Designing an antibody Fv against an archaeal DUF424 domain-containing protein

The binder covers a surface of strands, helices and loops on the target, an archaeal DUF424 domain-containing protein, where aromatic and aliphatic side chains lie among charged ones. All structures here are computed rather than measured, as is every verdict on whether a mutation strengthens, weakens or maintains binding.

Target: MIAKIHEIDYRTILAVCDKEHLGKEFEEGEIFFKVSERFYKGKEVTKKELEELLQQADSINLFGNKCVEVALNQKLISEKNIILIKGIKHAQIYRV

Starting Fv: VH: EVQLVESGGGLVKPGGSLKLSCAASGFTISKFNMSWVRQTPEKRLELVAHITNFRGITYYPDTVKGRFTISRDNAKNTLYLQMSSLKSEDTAMYYCTRHLLFPEAMDYWGQGTTLTVSS VL: DIVMTQSHKFMSTSVGDRVSITCKASQDIDFFLAWYQQRPGQSPKLLIYSADERYTGVPDRFTGSGSGTDFTFTISSVQAEDLAVYYCQQYYSRPATFGGGTKLEIK

Structure prediction before any mutation:
Amino acid sequence: MIAKIHEIDYRTILAVCDKEHLGKEFEEGEIFFKVSERFYKGKEVTKKELEELLQQADSINLFGNKCVEVALNQKLISEKNIILIKGIKHAQIYRV
Amino acid sequence: EVQLVESGGGLVKPGGSLKLSCAASGFTISKFNMSWVRQTPEKRLELVAHITNFRGITYYPDTVKGRFTISRDNAKNTLYLQMSSLKSEDTAMYYCTRHLLFPEAMDYWGQGTTLTVSS
Amino acid sequence: DIVMTQSHKFMSTSVGDRVSITCKASQDIDFFLAWYQQRPGQSPKLLIYSADERYTGVPDRFTGSGSGTDFTFTISSVQAEDLAVYYCQQYYSRPATFGGGTKLEIK
Repeated sequence: MIAKIHEIDYRTILAVCDKEHLGKEFEEGEIFFKVSERFYKGKEVTKKELEELLQQADSINLFGNKCVEVALNQKLISEKNIILIKGIKHAQIYRV
Repeated sequence: EVQLVESGGGLVKPGGSLKLSCAASGFTISKFNMSWVRQTPEKRLELVAHITNFRGITYYPDTVKGRFTISRDNAKNTLYLQMSSLKSEDTAMYYCTRHLLFPEAMDYWGQGTTLTVSS
Repeated sequence: DIVMTQSHKFMSTSVGDRVSITCKASQDIDFFLAWYQQRPGQSPKLLIYSADERYTGVPDRFTGSGSGTDFTFTISSVQAEDLAVYYCQQYYSRPATFGGGTKLEIK
């Protein structure tokens, strides 16, 4: 899994994707999603490292079944917070 | 196909109230961040309300905070803007907008509904 | 609030010309910038997001560039249907704010 932290106006945005999706575009029906390298390309992280990062950020964007499962298992999201795009899970978390 | 259809605009006296509706089709409204954006007669654009897909967190610019309330009815797939204490500077075309899942630019806009606040 | 400035309210051009529209942010907004097109009598349409990414279905004659505070939107070969007002918008900080718009006039 790849994670990147953006520091914005004294808040943090965490962008996380499964490594295989980085740089790819997905379109299904009227949904368009690009896994932009500028936003998502950061450090490779383990499940444990991601669990720690998920507790720290003010906003979190997740694209991929592996990274979304980590957030589900920590109970940060539920199934109602998940969108499928070409069978791939996407979720967002906002603390502010 | 995605459609956003605003309704409920009209003529209101200063201090009055009005509720706008936005009927959404082609997507599930609760899955997306949504906003109301107004366009003044001078063609200036201003975001006046935002609601997140996660927990329905709302925010408003200071120009309307305390007077405007965004809400949604997921069963009707409809977004609302409740406006109160209306002022002449609230006169505008009001658009319902859907944000991209990420980044938060707005990829669909409705046709708009007009609010006129005049004595 | 972040002020977005489009220094030219109007620009005149001819079909086939290259035209560039500028947008300046009052503070560093990194790449969190969008460009919208509003044709006469229509709602705005998203053209560019993240400063330089084309939205799906947008012709490749439309490009964006810049980061930080200075941004440029370019039409490489203007067509008659490009008659519109073009708005920049930052989504770096809340509230999201728009530039004042640049009306592109053809001929």

Residues are numbered sequentially along each chain, not by an antibody scheme. Binder residues are marked heavy-chain or light-chain, and all others belong to the target. Each design is compared with the current lead, initially the starting Fv.

1. Problem: What do heavy-chain T52H in CDR-H2 and F102M and E104M in CDR-H3 do together? Solution: Predicted affinity decreases sharply. In the current lead, heavy-chain Thr52 and Glu104 rest against Tyr94, the glutamate also hydrogen-bonding to it, while heavy-chain Phe102 meets Phe33, Phe39 and Asn61. Methionine cannot replace the glutamate's polar chemistry, but the mutant has no reliable modelled arrangement to show which change matters.

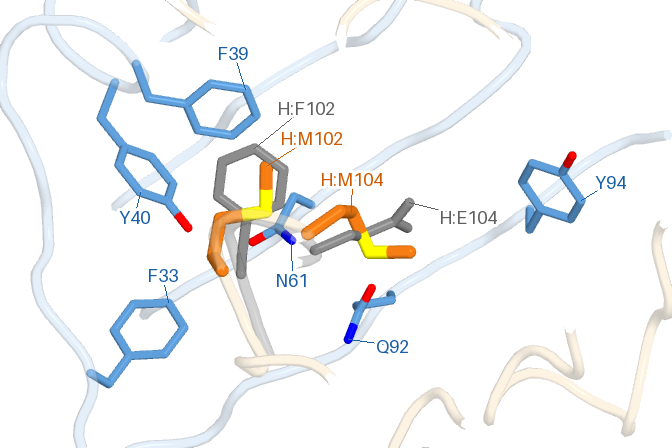
Heavy-chain F102M and E104M are shown with old side chains gray, new ones orange, and target residues, including Phe33, Phe39 and Tyr94, blue. Throughout, dashed lines are the polar contacts of just the one model drawn; the text counts only contacts that most of the models share.

2. Problem: How does heavy-chain L100Y in CDR-H3 fare? Solution: It is predicted to diminish binding. The leucine only grazes Phe32, whereas tyrosine lies against Phe32 and Phe33 and hydrogen-bonds to the backbone of Phe32 and Lys34. However, heavy-chain Asn53 loses its hydrogen bond to Gln92, and heavy-chain Phe54 leaves Gln92 and Tyr94. These losses may outweigh the local additions.

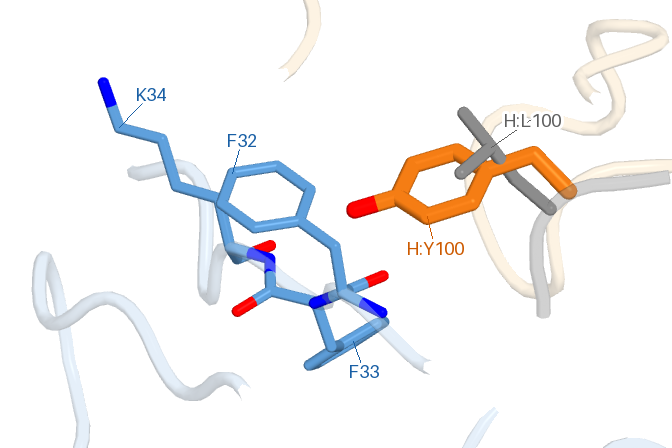
Heavy-chain L100Y appears with target Phe32, Phe33 and Lys34.

3. Problem: What follows from light-chain Y49K in the framework? Solution: A large predicted loss follows. The tyrosine sits against Phe32, and with lysine the binder cannot be placed with confidence. A flexible, charged side chain is probably a poor partner for that aromatic ring, especially near the positive Lys34.

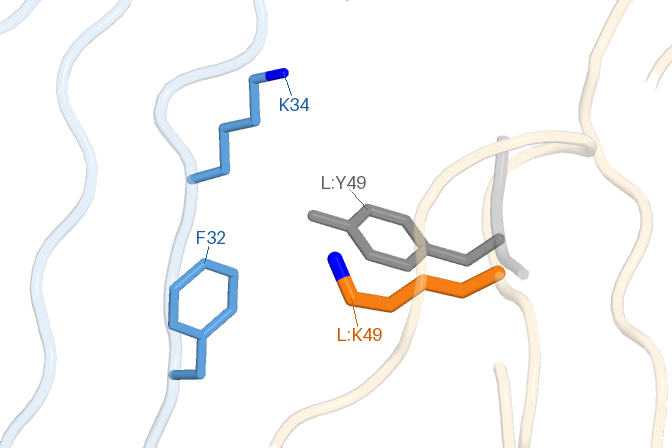
Light-chain Y49K appears with target Phe32 and Lys34.

4. Problem: What happens with heavy-chain T52P and F102Y? Solution: The pair is predicted to destabilize the complex greatly. The original residues touch Tyr94 and the Phe33/Phe39 patch, respectively, and their replacements' contacts are uncertain. Proline restricts the backbone and tyrosine brings a hydroxyl to a largely nonpolar site, so either could be responsible.

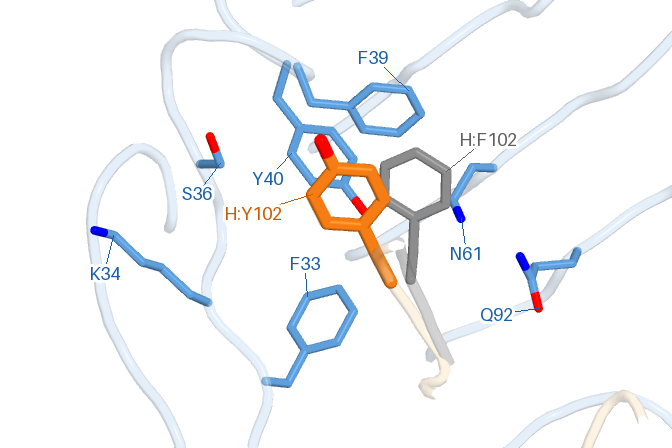
Heavy-chain F102Y is drawn with target residues including Phe33, Phe39 and Asn61.

5. Problem: What is the effect of heavy-chain L101Y in CDR-H3? Solution: Predicted affinity decreases steeply. Leucine nestles among Phe33, Ile83, Ile85 and His90, with its backbone hydrogen-bonded to Gln92. No dependable structure emerges for the mutant, but the site may be too closely fitted to leucine's shape to take a ring.

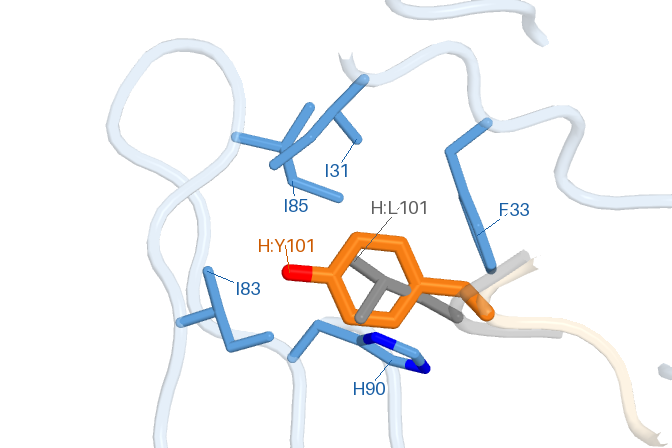
Heavy-chain L101Y appears with target Ile31, Phe33, Ile83, Ile85 and His90.

6. Problem: How do heavy-chain F32S in CDR-H1 and light-chain Y92W in CDR-L3 fare? Solution: They bring a large predicted loss. The phenylalanine covers Ile31 and Ile83, while the tyrosine touches Ile8 and hydrogen-bonds through its backbone to Arg11. Serine offers less nonpolar surface and tryptophan needs more room, but the mutant complex is too uncertain to separate these explanations.

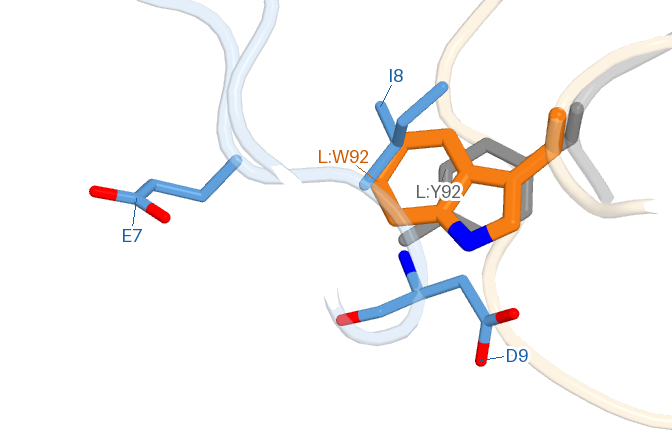
Light-chain Y92W appears with target Glu7, Ile8 and Asp9.

7. Problem: What comes of heavy-chain N33Y in CDR-H1 with light-chain A51S in CDR-L2? Solution: They are predicted to diminish binding greatly. The asparagine lies against Tyr94 and hydrogen-bonds to it, whereas the alanine merely brushes Arg38. Crowding at Tyr94 is plausible, though neither mutation is tested alone and the new geometry is unresolved.

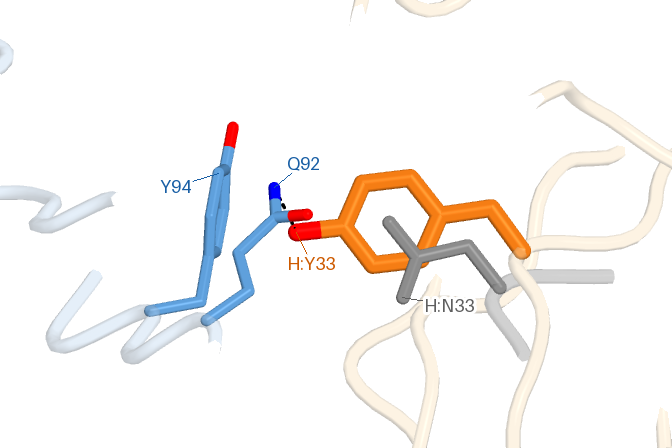
Heavy-chain N33Y appears with target Gln92 and Tyr94.

8. Problem: What about heavy-chain F102A with light-chain F31Q in CDR-L1 and Y55I in CDR-L2? Solution: Predicted affinity decreases greatly. The mutations remove rings from the Phe33/Phe39 patch, from His6, Arg38 and Phe39, and from Phe32, respectively. No trustworthy binding mode remains, perhaps because so much aromatic surface goes at once.

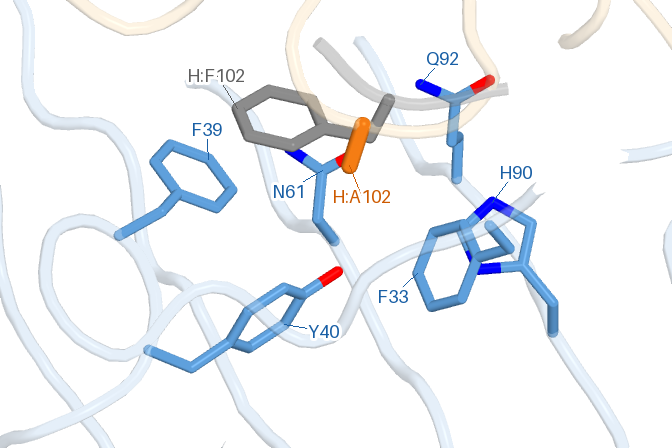
Heavy-chain F102A is drawn with target residues including Phe33, Phe39 and Asn61.

9. Problem: How do heavy-chain L101I and light-chain T56S in CDR-L2 affect binding? Solution: The predicted loss is large. Isoleucine moves the branch point of the side chain facing Phe33 and Ile83. Serine removes a methyl from a threonine that touches Phe32 and hydrogen-bonds to Glu27. The new contacts cannot be assigned, but even conservative changes may spoil a close fit.

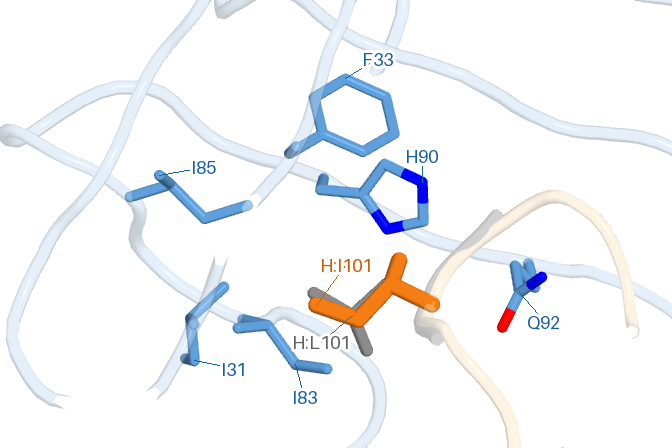
Heavy-chain L101I is drawn with target residues including Phe33, Ile83 and His90.

10. Problem: What do heavy-chain N53D in CDR-H2 and light-chain E53D in CDR-L2 do? Solution: They are predicted to stabilize the complex, and both enter the current lead. Heavy-chain Asp53 keeps the hydrogen bond to Gln92 and adds packing there, while light-chain Asp53 keeps the Lys34 salt bridge with less packing. Elsewhere, heavy-chain Glu104 gains a salt bridge to Arg11 and heavy-chain Phe102 reaches Ile13, although heavy-chain Phe54 and Ile57 leave Tyr94. Better charge pairing may contribute, but neither mutation can be credited alone.

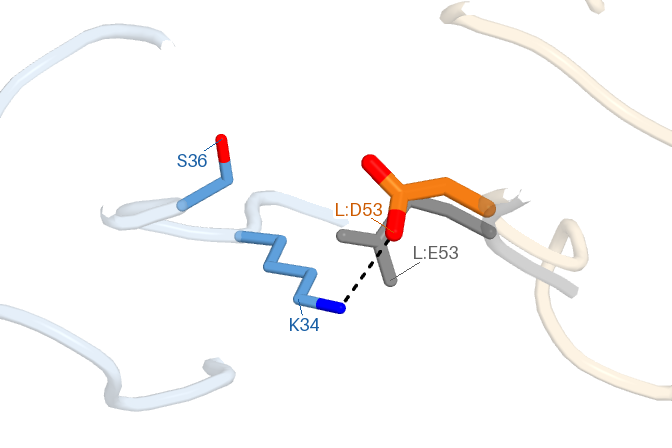
Light-chain E53D appears with target Lys34 and Ser36.

11. Problem: What results from heavy-chain F54E in CDR-H2, heavy-chain P103L in CDR-H3 and light-chain F31L? Solution: Predicted affinity decreases. Heavy-chain Glu54 only skims Lys80 and Asn81, where the ring had rested. Heavy-chain Leu103 gains packing against Phe39, but light-chain Leu31 loses it and retains only Arg38. Heavy-chain Glu104 also loses its hydrogen bond to Tyr94. The missing rings may cost more than the new packing returns.

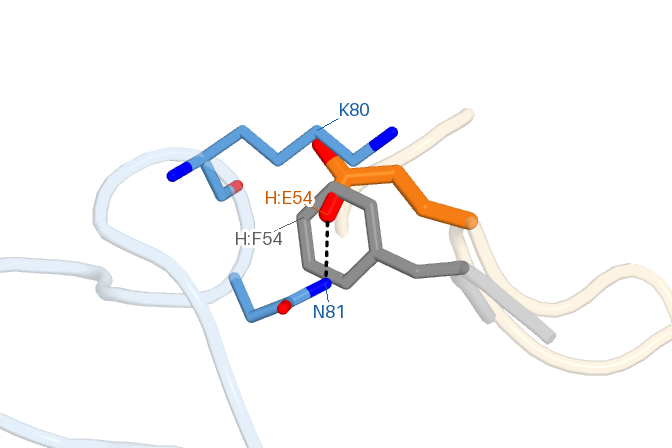
Heavy-chain F54E appears with target Lys80 and Asn81.

12. Problem: How does light-chain Y49F fare? Solution: It is predicted to boost binding and joins the current lead. The ring still lies against Phe32, while heavy-chain Asp53 and Glu104 lose packing with Gln92 and Tyr94, respectively, so the contacts do not explain the gain. Taken with Y49K, the result suggests a preference for a nonpolar ring.

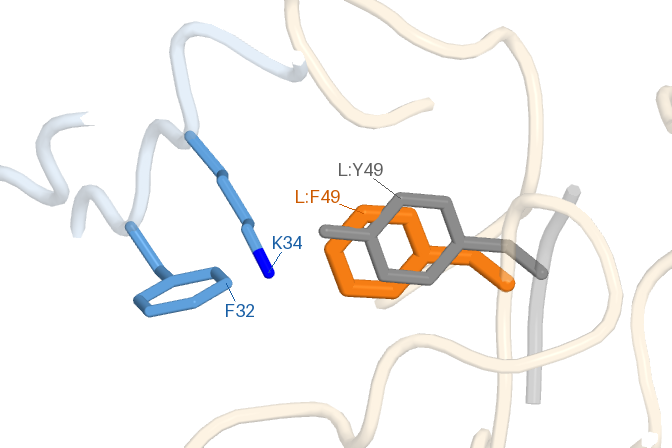
Light-chain Y49F appears with target Phe32 and Lys34.

13. Problem: What happens when heavy-chain F102Y accompanies light-chain F49Y? Solution: There is a predicted loss. Heavy-chain Phe102 contacts Phe33, Phe39, Tyr40 and Asn61, but tyrosine keeps only Phe39, which light-chain Phe31 and Phe32 no longer reach. Its hydroxyl may disturb this cluster. However, light-chain Tyr49, though still against Phe32, undoes the previous predicted gain and could account for the result.

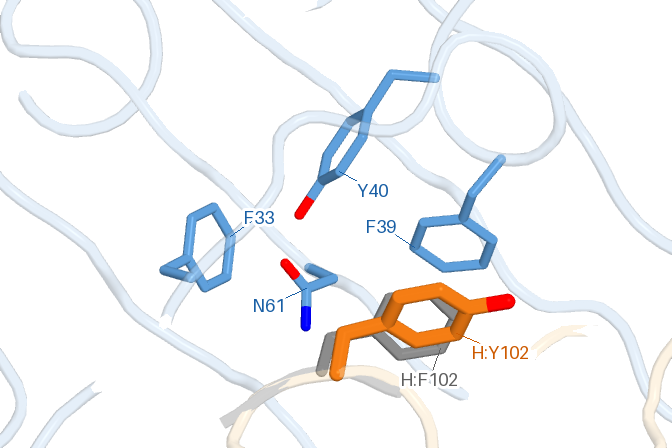
Heavy-chain F102Y appears with target Phe33, Phe39, Tyr40 and Asn61.

14. Problem: What is the effect of heavy-chain G26H in CDR-H1, heavy-chain E104D and light-chain Y92Q? Solution: They are predicted to destabilize the complex severely. Histidine, like glycine, hardly reaches Glu30. The shorter aspartate loses the Arg11 salt bridge, and glutamine keeps Ile8 but gives up Asp9. Heavy-chain Asp53 also loses its hydrogen bond to Gln92. These losses probably outweigh new contacts elsewhere with Tyr94, Gln92 and His6.

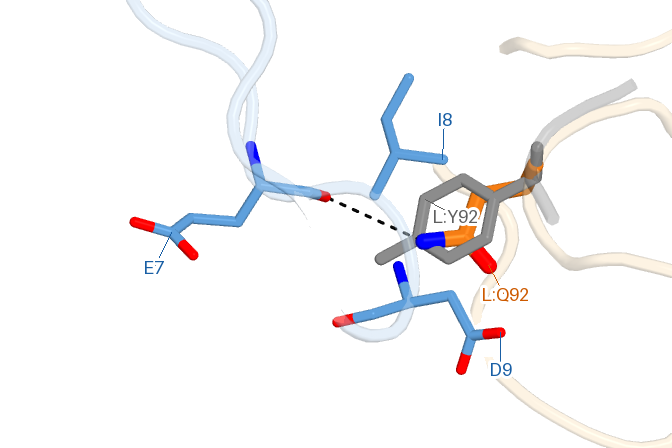
Light-chain Y92Q appears with target Glu7, Ile8 and Asp9.

15. Problem: What follows from light-chain T56I with light-chain Y92D and S93N in CDR-L3? Solution: Predicted affinity decreases sharply, and the binder's placement becomes unclear. Isoleucine cannot make threonine's hydrogen bond to Glu27. Aspartate replaces a ring lying on Ile8 and Asp9 with a potentially repulsive charge, and asparagine replaces a serine hydrogen-bonded to Asp9. Any of these could contribute.

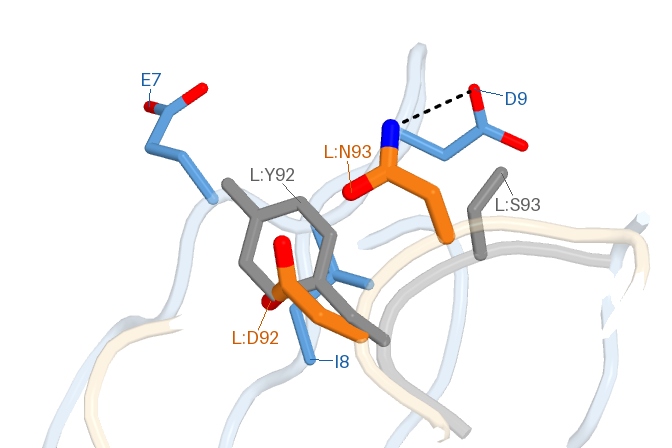
Light-chain Y92D and S93N appear with target Glu7, Ile8 and Asp9.

16. Problem: What does heavy-chain F102P do? Solution: Predicted affinity is essentially unchanged, and the current lead stays. Proline reaches Phe33, Phe39, Tyr40 and Asn61 just as phenylalanine does, suggesting that aromaticity is unnecessary here. Elsewhere, new packing with Tyr94 and His6 may offset the loss of the Arg11 salt bridge and some Asp9 packing.

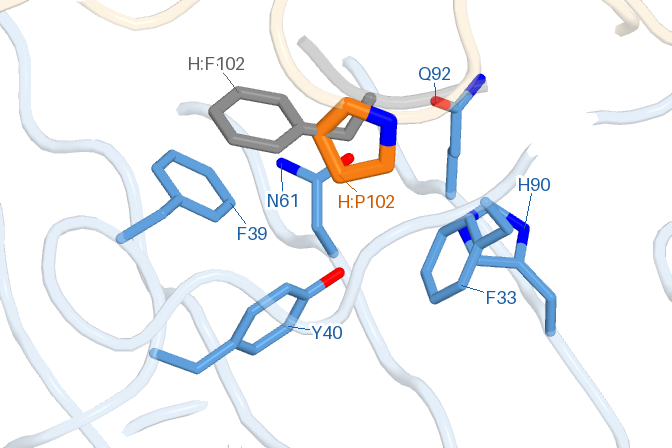
Heavy-chain F102P is drawn with target residues including Phe33, Phe39, Tyr40 and Asn61.

17. Problem: How do heavy-chain F54L and F102V fare with light-chain D53E? Solution: They are predicted to diminish binding. Leucine trades Asn81 for Lys80, and valine keeps Phe33, Phe39 and Asn61 but not Tyr40. Glutamate retains the Lys34 salt bridge and adds a hydrogen bond to Ser36. Light-chain Phe31 leaves Phe39, which may matter, but the contacts single out no cause.

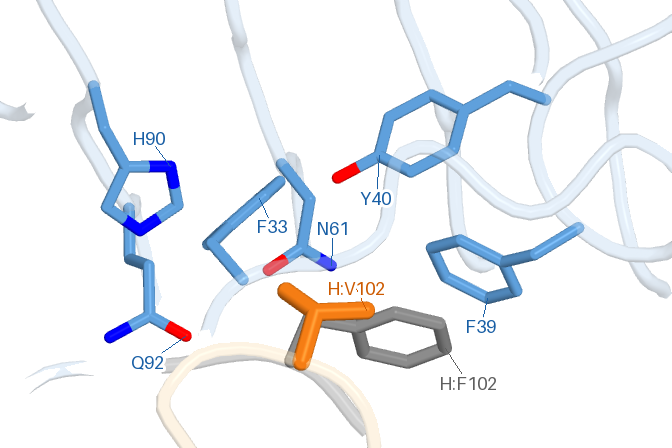
Heavy-chain F102V is drawn with target residues including Phe33, Phe39 and Asn61.

18. Problem: What comes of heavy-chain I57L in CDR-H2 with heavy-chain F102P and D107E in CDR-H3? Solution: Predicted affinity increases, and all three are kept. Leucine adds Tyr94 to the existing Arg95 and Val96 contacts, while proline holds Phe33, Phe39 and Asn61. Glutamate brushes Glu30 and Phe32, where aspartate makes no lasting contact. Heavy-chain Tyr108 replaces heavy-chain Arg98 in hydrogen-bonding to the Glu30 backbone, and the Arg11 salt bridge disappears. Since F102P alone is about neutral, the predicted gain probably involves one or both of its companions.

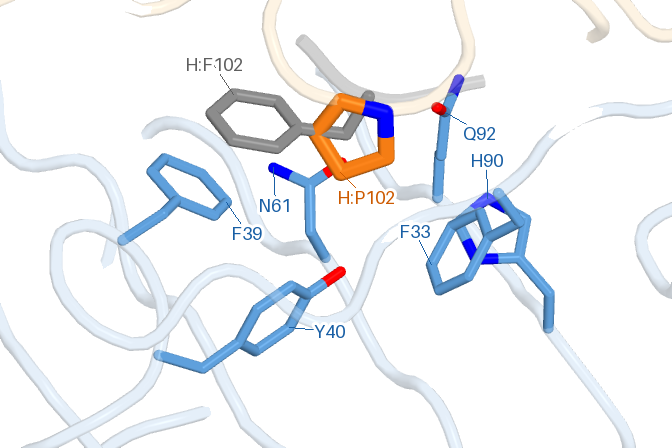
Heavy-chain F102P is drawn with target residues including Phe33, Phe39 and Asn61.

Design 18 is the best overall, with a large predicted gain over the start. It carries heavy-chain N53D, I57L, F102P and D107E, and light-chain Y49F and E53D.

Final Fv: VH: EVQLVESGGGLVKPGGSLKLSCAASGFTISKFNMSWVRQTPEKRLELVAHITDFRGLTYYPDTVKGRFTISRDNAKNTLYLQMSSLKSEDTAMYYCTRHLLPPEAMEYWGQGTTLTVSS VL: DIVMTQSHKFMSTSVGDRVSITCKASQDIDFFLAWYQQRPGQSPKLLIFSADDRYTGVPDRFTGSGSGTDFTFTISSVQAEDLAVYYCQQYYSRPATFGGGTKLEIK

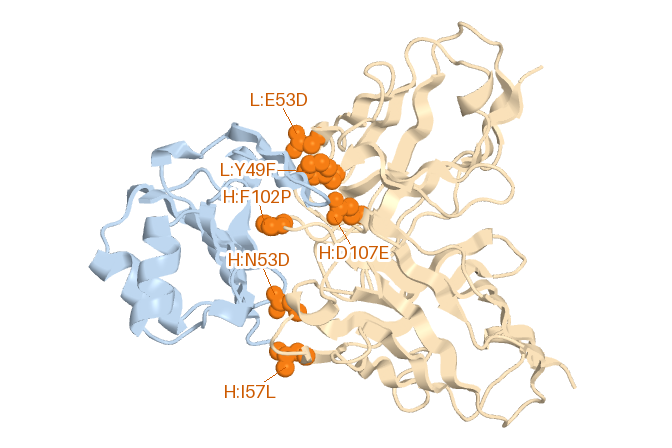
The final complex is shown with the target pale blue, the binder pale orange and side chains that differ from the start as orange spheres.

For this target, the predictions favor closely fitted nonpolar side chains against Phe32, Phe33, Phe39 and Ile83. The clearest preferences are leucine at heavy-chain 101 and phenylalanine at light-chain 49, while heavy-chain 102 accepts phenylalanine or proline. Evidence from combined mutations also supports keeping the rings at heavy-chain 32 and 54 and light-chain 31, 55 and 92.

Around Gln92 and Tyr94, the favored set is heavy-chain Asn33, Thr52, Asp53, Leu57 and Glu104, which mixes hydrogen bonding with packing. Acidic light-chain Asp52 and Asp53 pair with Arg38 and Lys34, heavy-chain Arg98 pairs with Glu30, and the small polar light-chain Thr56 and Ser93 hydrogen-bond to Glu27 and Asp9.

The predictions argue against lysine at light-chain 49, tyrosine at heavy-chain 100 or 101 and, less certainly, tyrosine at heavy-chain 102. They also discourage removing several rings at once, or adding a local contact at the expense of the rest of the interface.